# Minibinder variants against a DUF2783 domain-containing protein

The target is a DUF2783 domain-containing protein from Alphaproteobacteria.

Target sequence: MMTRFQELKNTPMTFADLEKLYDLMAETLDEFDADQHSLFLSKLSMVLSHEIGDLETVVNAINVAKDGLVAKGSE

Starting binder: SNKDIRNVRKLIQKIYNKLAKRVKKEKDGSNYDILIKTLVKLIADKAKKELGISDKDLKKIVSDVEAEYEKALAN

Computed backbone of the complex, before any changes:
């Protein structure tokens, strides 16, 4: 069985890939009750970050994900 | 181009239609909603970078689709 963790290509996902990504994520969430979704998403983010292997790339992704969130203690 | 704008609008609409089906069937759609909002931002970013669609046109696409989504939920 070939490993899926080959050297990452710097090729962005296609529009079709992004549509399929939603289906995959939504269908995976459907497997678990809502109280497990935060756990699943947290674990997934760490696994994906490890596979990316470049902390700077992950920091950039974190900054994108923070857009629109309200920090505690802010007005 | 106008063709690119139509294709991106169609994709975003398709994704919001998937969300509408889930929200009507699920008690708690918040994680599914967050996935859609994030995916739409990623699609818009890709459309800007690869297709040259302006931020103004992208904002209008998203606003129009969100308005249609809200109408669909009201029925």
């Amino acid at each position: 069985m070939m490993t899926r963790f080959q050297e990452l290509k710097n090729t962005p996902m296609t529009f079709a890939d992004l549509e399929k990504l939603y289906d995959l994520m939504a269908e995976t969430l459907d497997e678990f009750d809502a109280d497990q979704h935060s756990l699943f998403l947290s674990k997934l983010s760490m696994v994906l970050s490890h596979e990316i292997g470049d902390l700077e790339t992950v920091v950039n992704a974190i900054n994108v994900a923070k857009d629109g969130l309200v920090a505690k203690g802010s007005e | 181009s106008n063709k690119d704008i139509r294709n991106v609008r169609k994709l975003i609409q398709k994704i919001y239609n998937k969300l509408a089906k889930r929200v009507k069937k699920e008690k708690d759609g918040s994680n599914y909603d967050i996935l859609i909002k994030t995916l739409v931002k990623l699609i818009a970013d890709k459309a800007k970078k690869e297709l040259g669609i302006s931020d103004k046109d992208l904002k209008k696409i998203v606003s129009d689709v969100e308005a249609e989504y809200e109408k669909a939920l009201a029925n």

All structures here are predicted, and every verdict on binding is calculated from them rather than measured.

## Round 1: L to F at position 39

Changing L to F at position 39, in the binder's second helix, leaves predicted affinity about the same. L39 rests against the target's L18 and Y22, whereas the larger ring meets L21, Y22 and M25. A few contacts form elsewhere, but binder I43 loses target L18, so gains and losses may cancel. The starting binder remains the template, the best design so far, on which the next mutation is made.

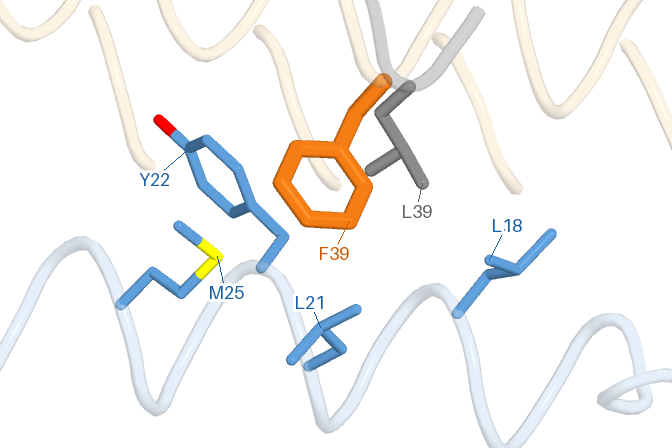
L to F at position 39, with the old side chain in gray, the new one in orange, and target L18, L21, Y22 and M25 in blue. Here and below, any dashes link polar atoms that lie close in one sampled model; a bond that most other predictions lack is treated as absent in the text.

## Round 2: I to L at position 36

The calculation favors I to L at position 36, also in the second helix. Both side chains lie against target Y22, but with leucine present, binder Y32 gains a backbone hydrogen bond to that tyrosine. Leucine does not branch next to the backbone as isoleucine does, which may suit the helix and let Y22 settle closer. This variant becomes the template.

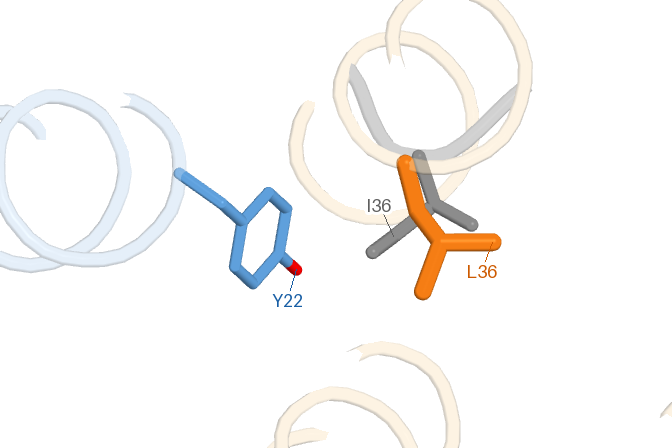
I to L at position 36, beside target Y22.

## Round 3: L to K at position 39

Predicted affinity is far lower with L to K at position 39. Leucine covers target L18 and Y22, while the lysine variant cannot be placed reliably on the target, so its contacts are unknown. Since phenylalanine is tolerated here, the likely problem is burying a charge in a nonpolar patch. The template keeps L39.

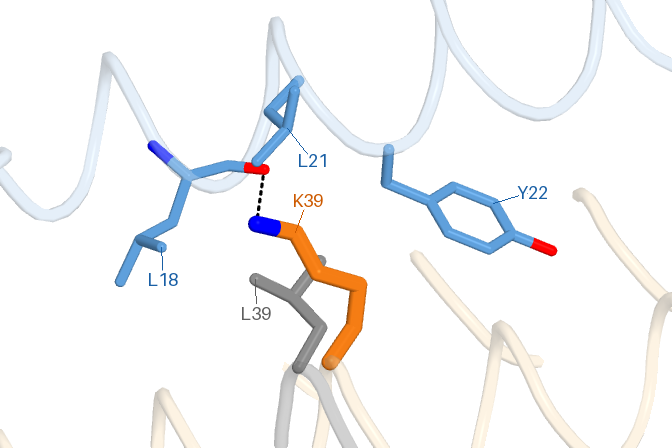
L to K at position 39, with target L18, L21 and Y22.

## Round 4: K to Y at position 18

In the first helix, K to Y at position 18 is far inferior by the score. K18 runs along target E19, Y22 and D23 and forms a salt bridge with D23. No dependable arrangement emerges for the variant, but a tyrosine would give up the charge pairing, and its rigid ring may fit poorly where a flexible chain lies. K18 stays.

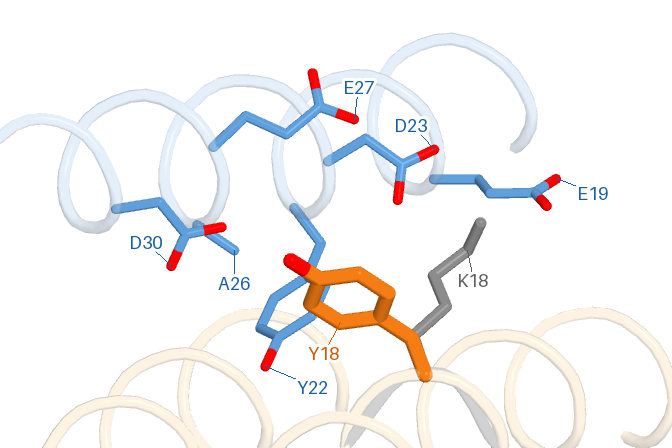
K to Y at position 18, with the variant laid onto the earlier design's pose near target E19, Y22 and D23.

## Round 5: L to A at position 11

The mutation L to A at position 11, earlier in the first helix, is disfavored by the calculation. Leucine spans target F15 and E19, whereas alanine reaches only F15, and binder A47 also loses its contact with that ring. A larger nonpolar side chain seems to help enclose F15, and the template retains L11.

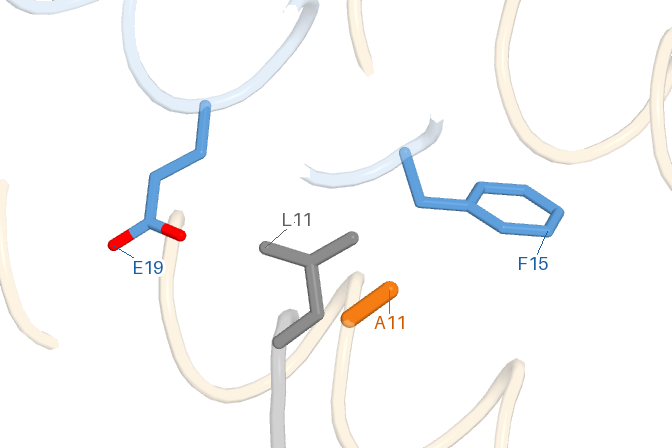
L to A at position 11, next to target F15 and E19.

## Round 6: Y to A at position 32

The score hardly moves with Y to A at position 32, in the second helix. Tyrosine contacts target A26, L29, D30 and H37 and hydrogen bonds to D30. Alanine keeps only the backbone hydrogen bond to target Y22, while binder N31 gains a contact with target H37. The contacts do not explain why so much can go at so little cost. The template is unchanged.

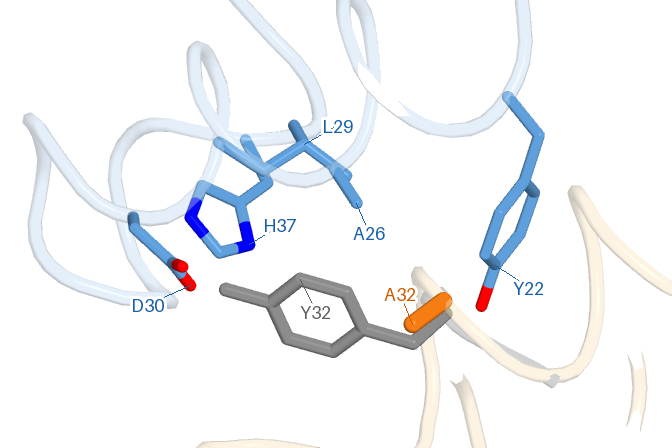
Y to A at position 32, among target Y22, A26, L29, D30 and H37.

## Round 7: E to R at position 26

Swapping E to R at position 26, in the loop between the first two helices, is neither favored nor disfavored. Glutamate sits near the similarly charged target D30. Arginine removes that potential repulsion but finds no lasting partner, which suggests that charge at this loop position matters little. E26 is retained.

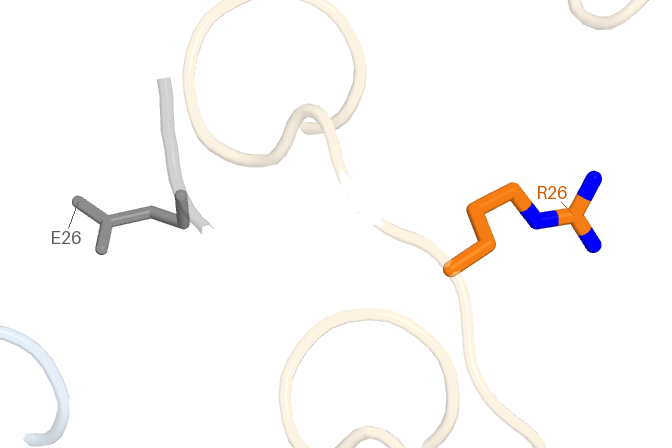
E to R at position 26, with the old binder laid onto the new pose and no target residue near enough to draw.

## Round 8: N to S at position 31

With N to S at position 31, near the start of the second helix, predicted affinity is higher. Asparagine only grazes target L29, H37 and L41 in the template. Serine sits against H37 and hydrogen bonds to it, and binder D28 gains a contact with target A34. The shorter polar side chain probably lets this end of the binder fit more closely. S31 joins L36 in the template.

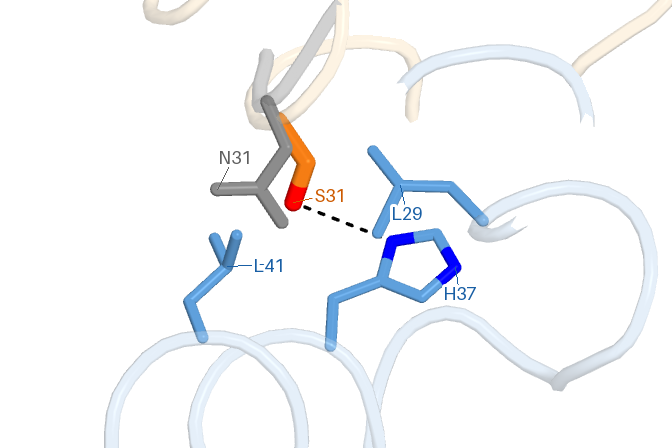
N to S at position 31, facing target L29, H37 and L41.

## Round 9: K to G at position 41

The variant with K to G at position 41, in the second helix, is level with the template by the score. Lysine makes only glancing contact with target V64 and D67, and glycine makes none that persists. There appears to be little to lose here, and the mutation is not carried forward.

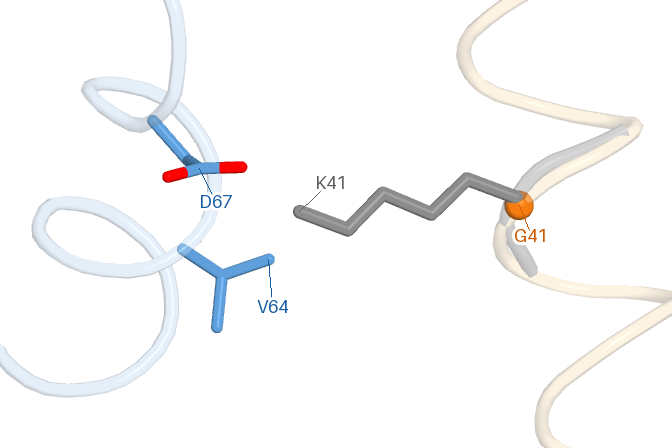
K to G at position 41, near target V64 and D67.

## Round 10: K to R at position 41

Predicted affinity is essentially unchanged by K to R at position 41. Where lysine just brushes the target, arginine lies against target D67 and forms a salt bridge with it. A charge pair at the rim competes with water, which may be why it brings no clear benefit. The template keeps K41.

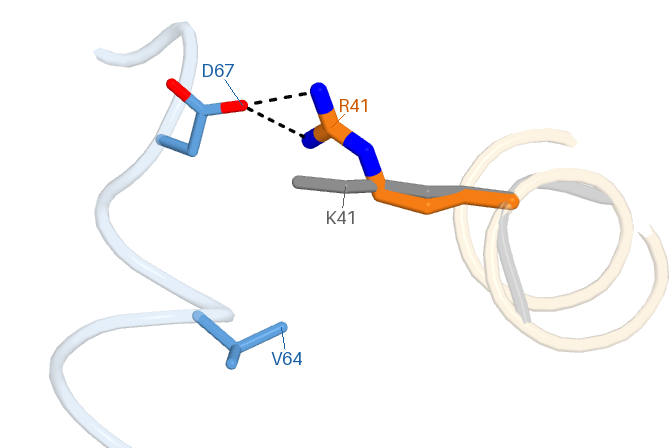
K to R at position 41, with target V64 and D67.

## Round 11: K to L at position 46

Late in the second helix, K to L at position 46 makes little difference to the score. Lysine lies along target T14 and F15 and hydrogen bonds to the backbone of target M13. Leucine loses that bond but preserves the packing, suggesting that the hydrocarbon part of the side chain is enough. K46 remains.

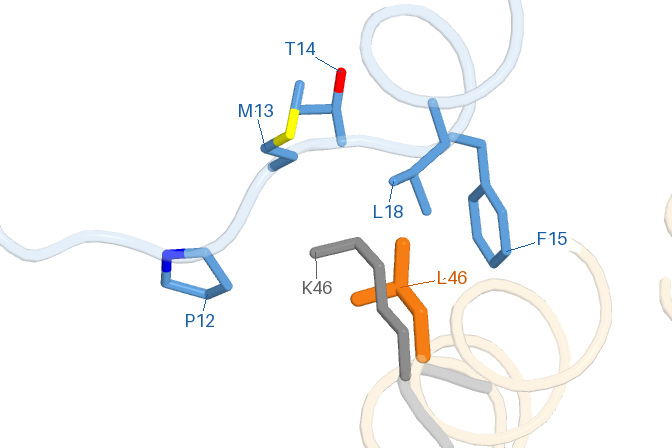
K to L at position 46, alongside target M13, T14 and F15.

## Round 12: K to I at position 41

The calculation is indifferent to K to I at position 41. Lysine's faint contacts with target V64 and D67 disappear, and isoleucine establishes nothing steady in their place. With glycine, arginine and isoleucine all comparable to lysine, this position looks peripheral. The template stands.

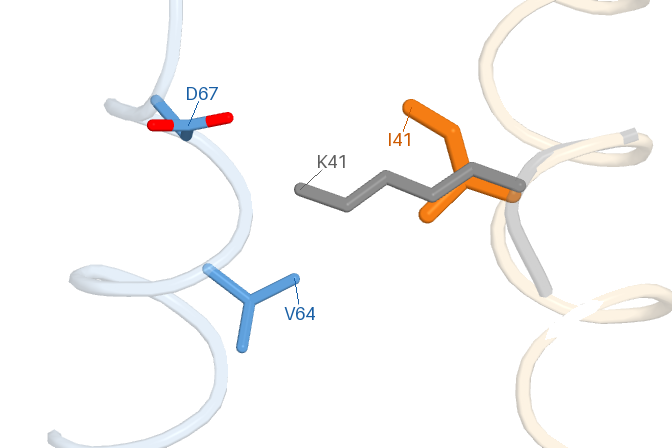
K to I at position 41, shown with target V64 and D67.

## Round 13: L to A at position 36

Going from L to A at position 36 gives a design that is superior by the score. Alanine still contacts target Y22, although binder I15 loses touch with target E19 and Y22. The order here, alanine over leucine over isoleucine, follows helix-forming tendency and could also reflect less crowding of the tyrosine. A36 replaces L36 in the template.

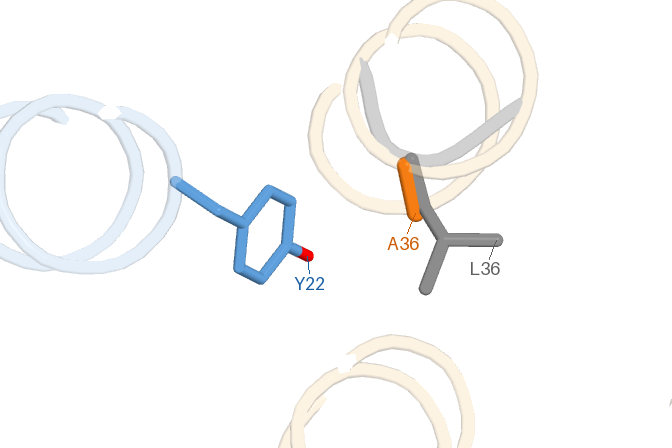
L to A at position 36, beside target Y22.

## Round 14: K to R at position 14

On the first helix, K to R at position 14 yields about the same predicted affinity. Both residues form a salt bridge with target E19, and arginine adds some packing against it. That extra contact apparently contributes little, and the template keeps K14.

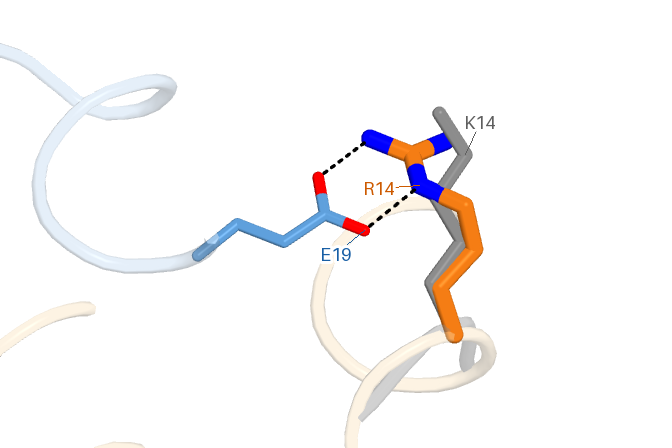
K to R at position 14, next to target E19.

## Round 15: K to A at position 14

The mutation K to A at position 14 is roughly neutral by the score. The salt bridge to target E19 is gone, and alanine scarcely reaches that residue. This charge pair seems dispensable, perhaps because binder K18 serves the same acidic patch. The template does not change.

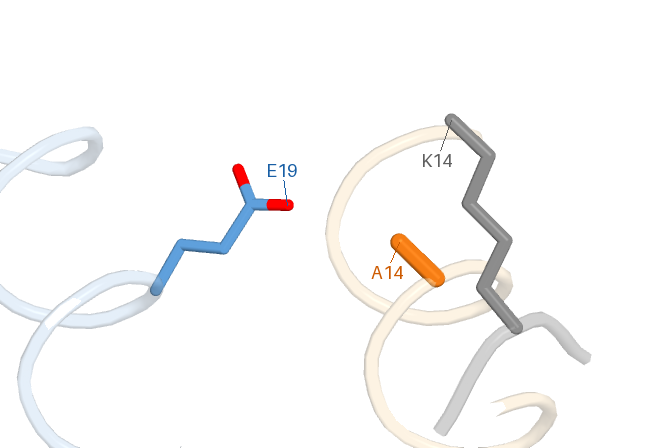
K to A at position 14, with target E19.

## Round 16: L to W at position 19

Predicted affinity is lower after L to W at position 19, in the first helix. Both side chains only skim target Y22. Binder I15 regains its contact with Y22, but binder Y32 loses its backbone hydrogen bond to it. The bulky ring may disturb how the two helices close around the tyrosine. The mutation is dropped.

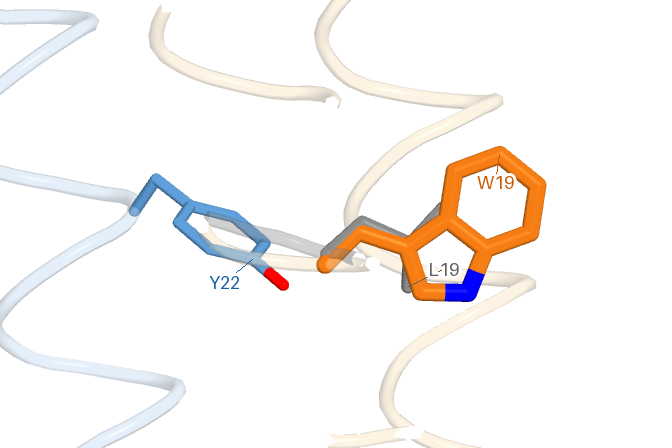
L to W at position 19, near target Y22.

## Round 17: L to A at position 19

The change L to A at position 19 is favored by the calculation. Although smaller, alanine makes the firm contact with target Y22 that leucine lacks, and binder I15 also meets the ring. Binder K14 loses its salt bridge to target E19, and binder E26 no longer sits near target D30. Together with the tryptophan result, this suggests that less bulk lets the first helix settle against Y22. A19 enters the template.

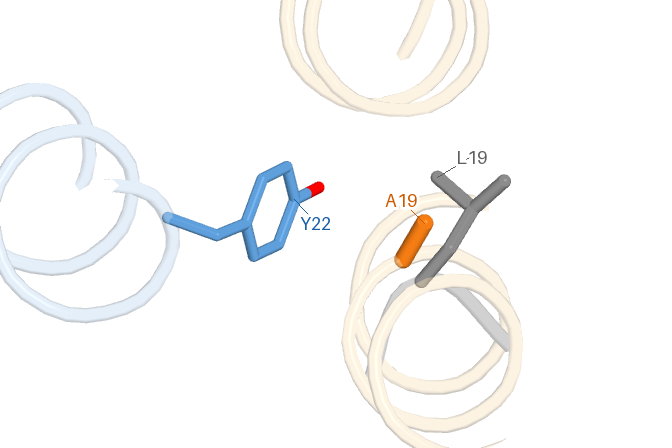
L to A at position 19, near target Y22.

## Round 18: I to P at position 43

Within the second helix, I to P at position 43 is inferior by the score. Isoleucine covers target F15 and L18, while proline holds no consistent contact. Binder K46 also loses target T14 and F15, and new contacts from binder V8 to target F15 and binder K14 to target E19 do not compensate. Proline probably distorts the helix as well as removing nonpolar surface. I43 stays.

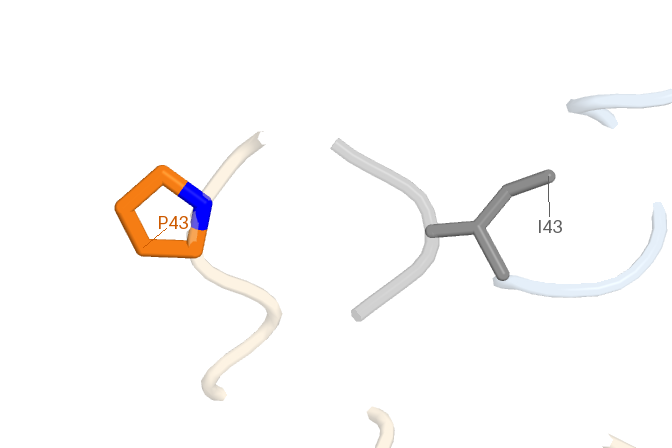
I to P at position 43, with the old binder laid onto the new pose and no target residue within drawing range.

## The best design and what the predictions favor

The best design is the template from round 17, which is far superior to the start by the score and has a confidently predicted interface. It carries L to A at position 19, N to S at position 31 and I to A at position 36.

Final binder: SNKDIRNVRKLIQKIYNKAAKRVKKEKDGSSYDILAKTLVKLIADKAKKELGISDKDLKKIVSDVEAEYEKALAN

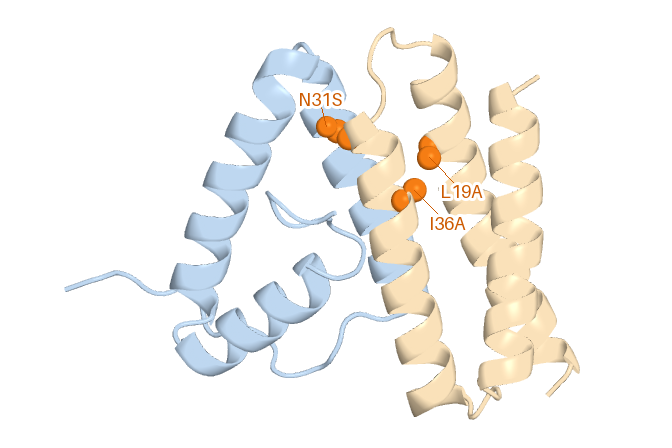
The whole final complex, with the target in pale blue, the binder in pale orange and side chains that differ from the start as orange spheres.

The predictions favor a binder that covers the target's nonpolar stripe of F15, L18, Y22, M25 and L29. Binder L11, I43, A47 and L51 surround F15, L39 spans L18 and Y22, and L35 continues over M25 and L29. Substantial nonpolar side chains suit positions 11, 39 and 43, while positions 35, 47 and 51 are untested.

Around target Y22, the calculation prefers small side chains, with alanine at binder positions 19 and 36. It also prefers a short hydrogen-bonding serine at position 31, facing target H37. All three retained mutations shrink a side chain, apparently allowing a closer fit.

Of the charged binder residues tested, K18 appears to matter most, pairing with target E19 and D23 in the final model. Binder R22 pairs with target D30 but is untested. Positions 14, 26, 32, 41 and 46 tolerate the substitutions tried, so a salt bridge or a broad contact is not in itself evidence of importance.

The predictions argue against a charge at position 39, tyrosine in place of K18, a bulky ring at position 19, trimming L11 to alanine, and proline at position 43.